# Tuning a minibinder against an archaeal CoA-binding protein

The target, an archaeal CoA-binding protein or one domain of it: MRIAIIGASKNREKFSNKAVRAYKENHHVVFPVNPNEREIEGLACYNSVFEIPLDIDAASIYLPPALGIKVADDIIKKKIKKVYLNPGSESDEIIRKLKKKRIQVLQECSIKAIGIDPEKYK

The starting binder, 66 residues long: NERERLARILDFFRGTDEYEYVLFVARDFLREIEKTDDPEEARRLIRALLAYLEVQKRFEERRQRQ

The binder's second and third helices lie across target strand residues Arg2 and Val29 to Phe31. Around these sit the target's helical Lys24 and loops carrying His27, His28, Glu39, Gly42 to Ala44, Pro53 and Leu54.

Every complex here is modeled, and every outcome is a prediction rather than a measurement. Each mutant is built on the running best and compared with it. Residues belong to the binder unless marked as the target's.

## 1. E18L/E32D/R62Y

Q: Glu18, Glu32 and Arg62 form salt bridges with target Lys24, Arg2 and Glu39, respectively. What does E18L/E32D/R62Y do?

A: The ranking hardly moves, so the start remains the running best. The binder shifts, and only Asp32 keeps its bridge. The other two bridges may be dispensable, or new contacts with target Arg2 and Pro53 may compensate.

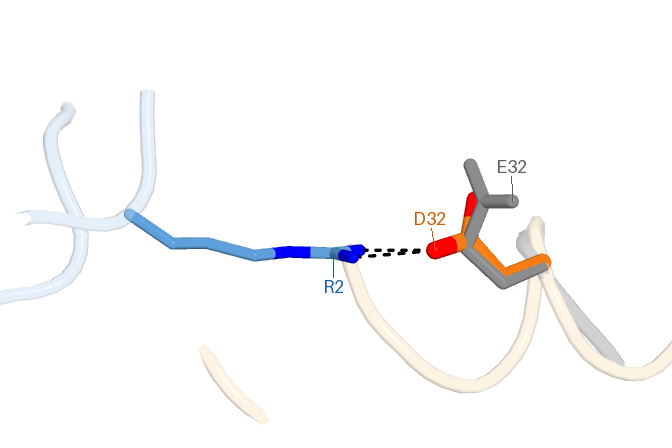
E32D beside target Arg2, with the old binder overlaid on the new pose, the old side chain gray, the new one orange and the target blue. Dashes in these pictures mark polar contacts in a single prediction; the text goes by what most predictions agree on, which may be fewer bonds.

## 2. D28E/E32P/Y52F

Q: Asp28 and Glu32 both pair with target Arg2, while Tyr52 rests on target Ala44. How does D28E/E32P/Y52F fare?

A: It ranks far worse. Glu28 keeps its bridge and Phe52 finds target Leu43, but Pro32 merely grazes target Leu54. Proline removes a charge and lacks the backbone NH a helix needs, making it the likeliest culprit.

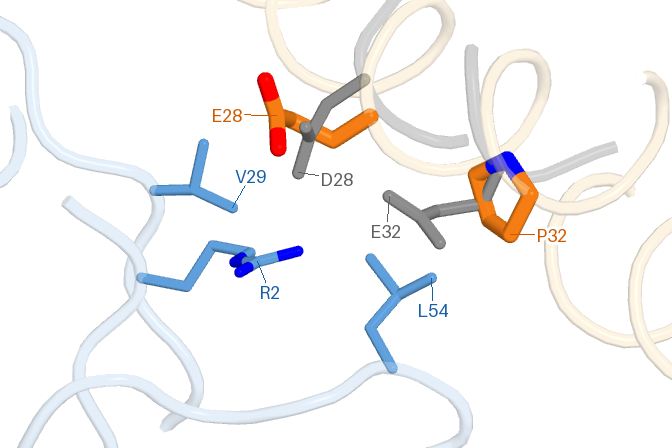
D28E and E32P with target Arg2, Val29 and Leu54.

## 3. Y21H/D28N/E32Y/Y52R

Q: Tyr21 lies against target Lys24 and Leu43 and hydrogen-bonds to the backbone of target His28 and Val30. What if Y21H/D28N/E32Y/Y52R replaces it, both acids facing target Arg2, and Tyr52 on target Ala44?

A: The mutant ranks far worse and cannot be placed reliably. Too much may have gone at once to hold it in position.

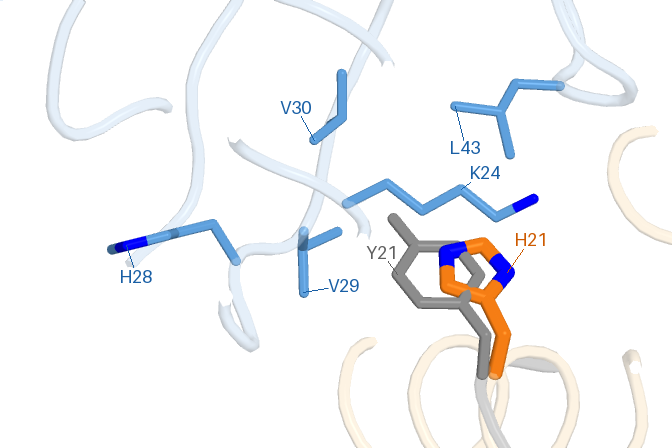
Y21H laid onto the earlier pose, near target Lys24, His28, Val30 and Leu43.

## 4. A48V/V55I

Q: On helix 3, Ala48 meets target Pro53 and Val55 meets target Ala44. What comes of enlarging both with A48V/V55I?

A: A far worse ranking. Val48 reaches target Leu54 too, but Ile55 only brushes its partner, and Tyr21, Phe29 and Glu32 each lose a contact. The added bulk may prop the binder away from the surface.

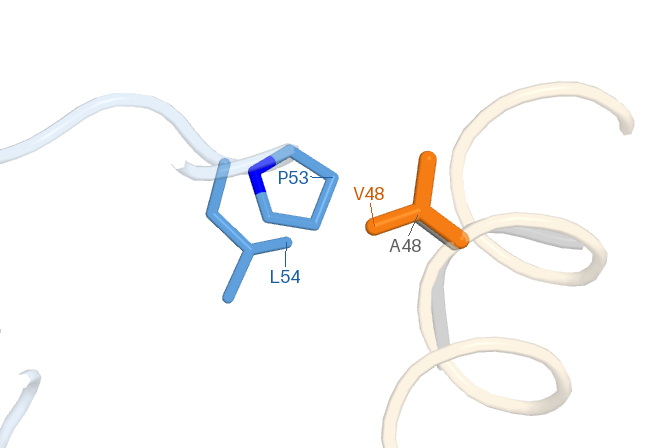
A48V by target Pro53 and Leu54, with the old binder overlaid on the new pose.

## 5. Y21M/L45I

Q: Tyr21 bonds to the target backbone, while Leu45 skims target Pro53 and Leu54. Where does Y21M/L45I land?

A: It ranks far worse. Met21 still leans on target Lys24, but the backbone bonds disappear, as does Glu18's salt bridge. Ile45 stays peripheral, so the loss of tyrosine's ring and hydroxyl probably matters most.

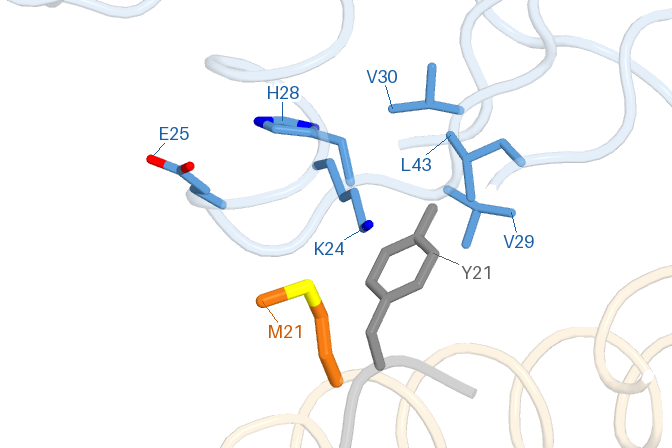
Y21M among target Lys24, His28, Val30 and Leu43.

## 6. E18W/E32Q/V55K/Q56M

Q: Glu18 and Glu32 pair with target Lys24 and Arg2, and Val55 and Gln56 cover target Gly42 to Ala44. What follows from E18W/E32Q/V55K/Q56M?

A: This one ranks far worse, although all four new residues touch the target. Gln32 still hydrogen-bonds to target Arg2, but two salt bridges are gone and Lys55 brings a charge against nonpolar target Ala44. Either change could outweigh the new packing.

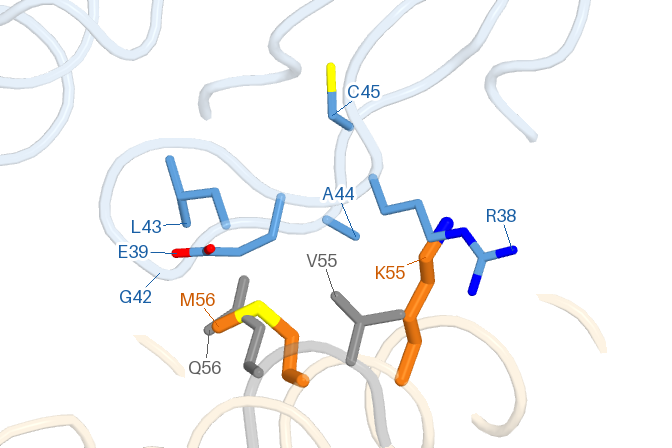
Q56M and V55K along target Gly42, Leu43 and Ala44.

## 7. E18Q/F24P/E32K/R44E

Q: Phe24 covers target His27 to Val29, Arg44 bonds to target Pro53's backbone, and Glu18 and Glu32 pair with target Lys24 and Arg2. What is the effect of E18Q/F24P/E32K/R44E?

A: The pose shifts and the mutant ranks far worse. Pro24 and Glu44 lose steady contact, while Lys32 sets a positive charge beside target Arg2. Repulsion and a proline-strained helix are both plausible causes.

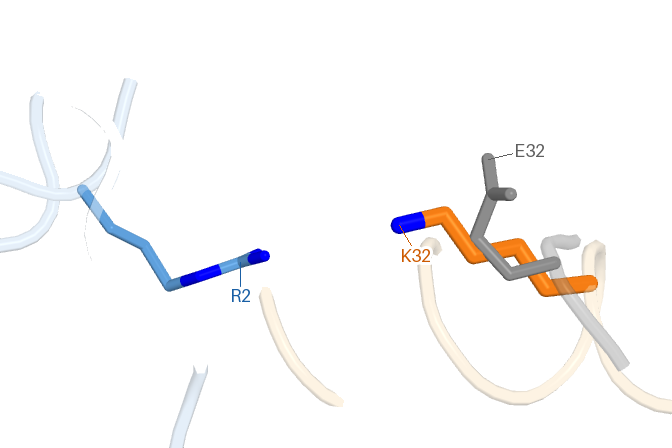
E32K near target Arg2, with the old binder overlaid on the new pose.

## 8. E18M/Y21S/V25F/E32R

Q: Along helix 2, Glu18 and Tyr21 meet target Lys24, Val25 meets target Val29, and Glu32 meets target Arg2. How about E18M/Y21S/V25F/E32R?

A: It ranks far worse, with no dependable binding position. Serine cannot match tyrosine's reach, phenylalanine may crowd the strand, and Arg32 would face another arginine.

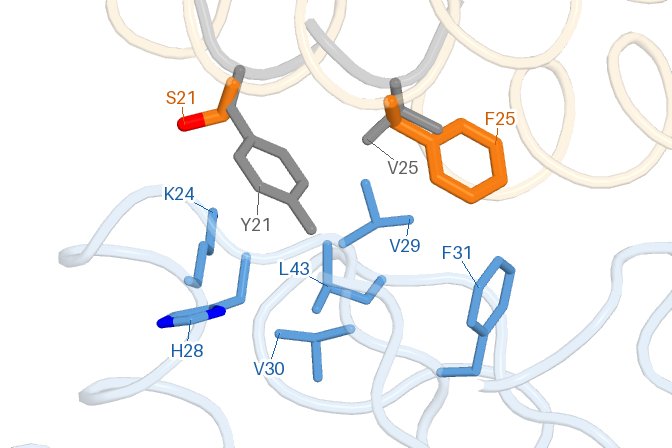
Y21S and V25F laid onto the earlier pose, near target Lys24, Val29 and Val30.

## 9. Y21V/R62T

Q: Y21V/R62T replaces the backbone-bonding tyrosine and the arginine paired with target Glu39. What happens?

A: The ranking is far worse and the placement uncertain. Mutant 1 gave up Arg62 without a net cost, so suspicion falls on Val21, which is short and has no hydroxyl.

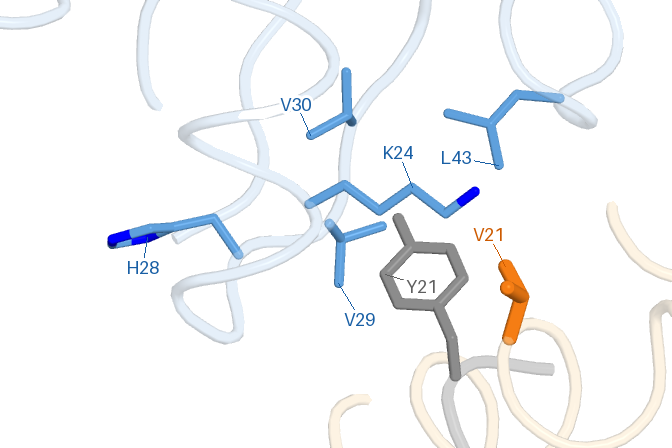
Y21V with target Lys24, His28, Val30 and Leu43.

## 10. D11R/D17G/E40D/F59H

Q: Phe59 rests on target Glu39 and Gly42, while Asp11, Asp17 and Glu40 have no lasting target contact. What does D11R/D17G/E40D/F59H bring?

A: It ranks better and becomes the running best. His59 preserves the packing and adds a hydrogen bond to target Glu39, plausibly because a polar ring suits an acidic neighbor. The other three stay off the interface but could contribute through fold or overall charge.

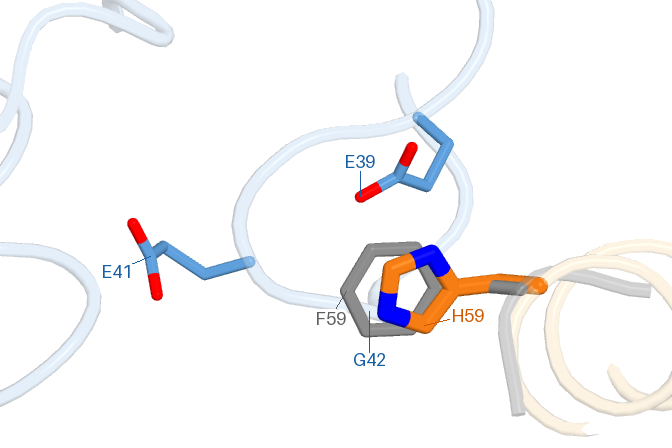
F59H beside target Glu39, Glu41 and Gly42.

## 11. V22A/K57V

Q: Neither Val22 on helix 2 nor Lys57 on helix 3 steadily touches the target. Does V22A/K57V matter?

A: Yes, it ranks better and is carried forward. Both positions remain out of contact, yet Tyr52 gains a hydrogen bond to target Val30's backbone. The helices may settle differently, though the contacts do not show which mutation is responsible.

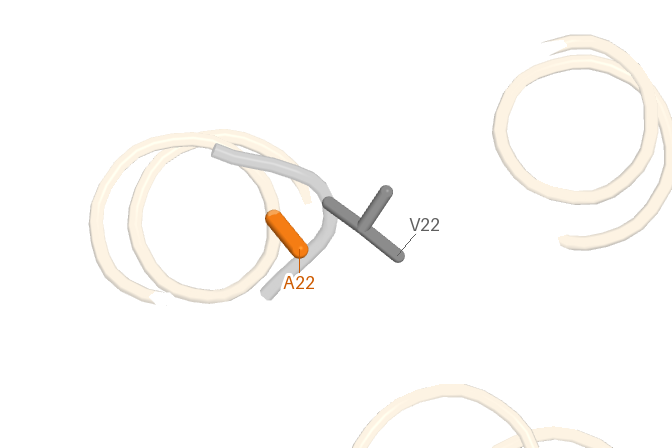
V22A, with no target residue close enough to draw.

## 12. F24H/Y52L/H59N

Q: Phe24 covers target His27 to Val29, Tyr52 bonds to target Val30 and rests on target Phe31, and His59 bonds to target Glu39. How does F24H/Y52L/H59N compare?

A: It ranks worse. His24 and Asn59 both make hydrogen bonds, but Leu52 loses the backbone bond and makes only glancing contacts. That loss may outweigh the additions.

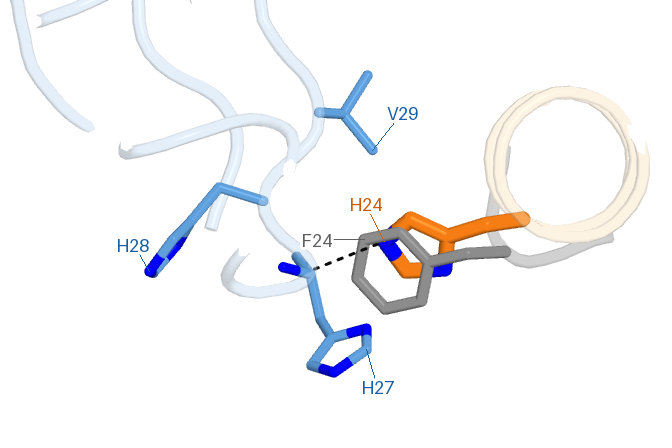
F24H against target His27, His28 and Val29.

## 13. E32W/R62H

Q: Glu32 pairs with target Arg2, and Arg62 with target Glu39. What if E32W/R62H puts rings in both places?

A: The result ranks far worse. The binder shifts, both rings only skim the target, and Asp28 also loses its bridge to target Arg2. Since mutant 1 tolerated a ring at 62, Trp32 is the stronger suspect.

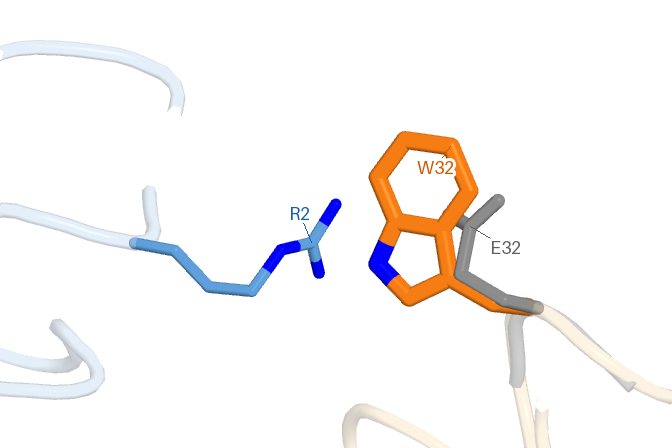
E32W near target Arg2, with the old binder overlaid on the new pose.

## 14. Y21A/F24W/V55A

Q: Tyr21 bonds to target Val30, Phe24 covers target His27 to Val29, and Val55 touches target Glu39, Leu43 and Ala44. How does Y21A/F24W/V55A do?

A: Far worse in the ranking, and no convincing pose emerges. The alanines probably leave gaps, which a tryptophan elsewhere cannot fill.

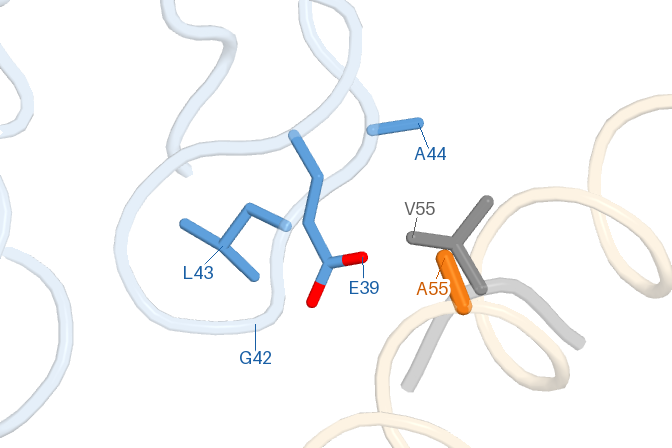
V55A with target Glu39, Gly42, Leu43 and Ala44.

## 15. D28T/R44M

Q: Asp28 pairs with target Arg2 and touches target Val29, while Arg44 bonds to target Pro53's backbone. What does D28T/R44M change?

A: It ranks about level, and the running best stands. Both polar links go, but Thr28 still nestles against the same two residues. Tyr21 and Tyr52 pick up target Val29 and Leu43, respectively, perhaps balancing the losses.

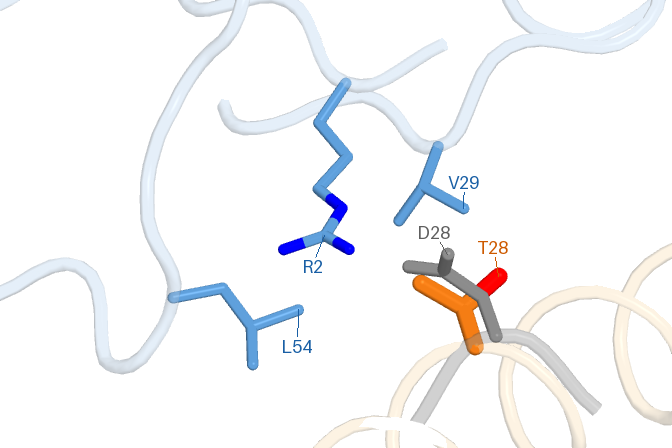
D28T with target Arg2, Val29 and Leu54.

## 16. E18Y/A48I/H59N

Q: Glu18 pairs with target Lys24, Ala48 sits on target Pro53, and His59 bonds to target Glu39. Where does E18Y/A48I/H59N rank?

A: Far worse, with no trustworthy placement. Asn59 fitted the interface in mutant 12, so the added bulk at 18 or 48 seems more likely to blame. Crowding at 48 would echo mutant 4.

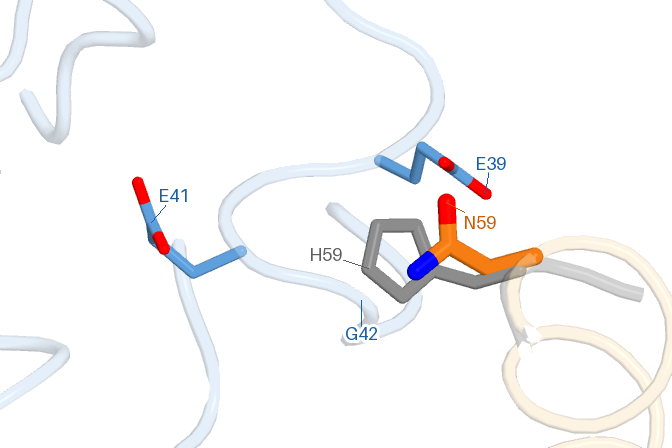
H59N near target Glu39, Glu41 and Gly42.

## 17. F24L/D28T/D37G

Q: Phe24 covers target His27 to Val29, Asp28 pairs with target Arg2, and loop residue Asp37 has no regular target contact. What about F24L/D28T/D37G?

A: It ranks better and takes over as the running best. Leu24 keeps all three partners, Thr28 lies against target Arg2 and Val29, and the extra tyrosine contacts of mutant 15 return, this time with Arg44 retained. Compact side chains may let helix 2 sit more snugly, and Gly37 may ease the turn, but their shares cannot be separated.

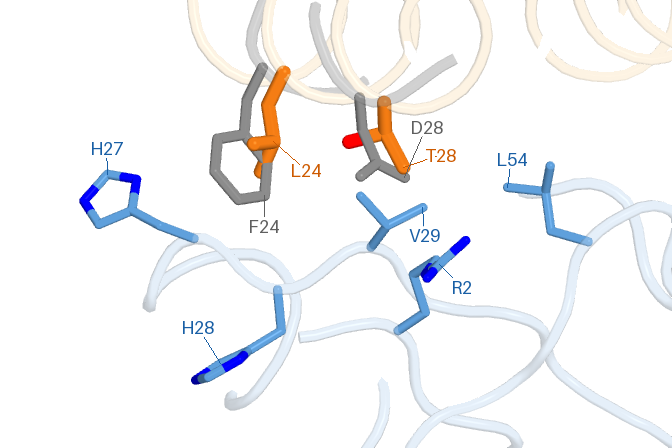
F24L and D28T with target Arg2, His27, His28 and Val29.

## What this target wants

The overall best is mutant 17, which includes the mutations of mutants 10 and 11: NERERLARILRFFRGTGEYEYALLVARTFLREIEKTGDPDEARRLIRALLAYLEVQVRHEERRQRQ

It ranks far better than the start, and its predicted interface is confident.

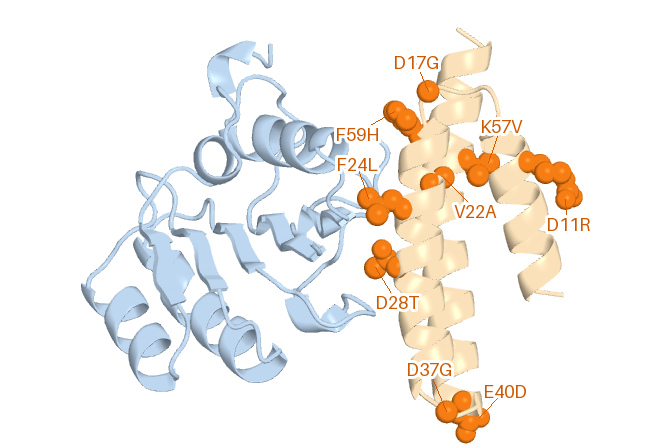
The final complex, target pale blue and binder pale orange, with side chains that differ from the start as orange spheres.

The predictions favor tyrosines at 21 and 52, which combine packing with hydrogen bonds to target Val30's backbone. Every mutant lacking Tyr21 ranks far worse, though each carries other mutations too. They also favor an acid at 32, opposite target Arg2.

Around target Val29, the preferred set is compact: Leu24, Val25 and Thr28. Phe29 covers target Phe31, Pro53 and Leu54, while small Ala48 and Val55 fit against the target's loops. Histidine at 59 offers target Glu39 both packing and a hydrogen bond. The polar links from Glu18, Arg44 and Arg62 remain but look more negotiable, and positions outside the interface are worth exploring.

The modeled results argue against prolines in helix 2, positive or bulky residues at 32, extra bulk at 48, and resizing Val55.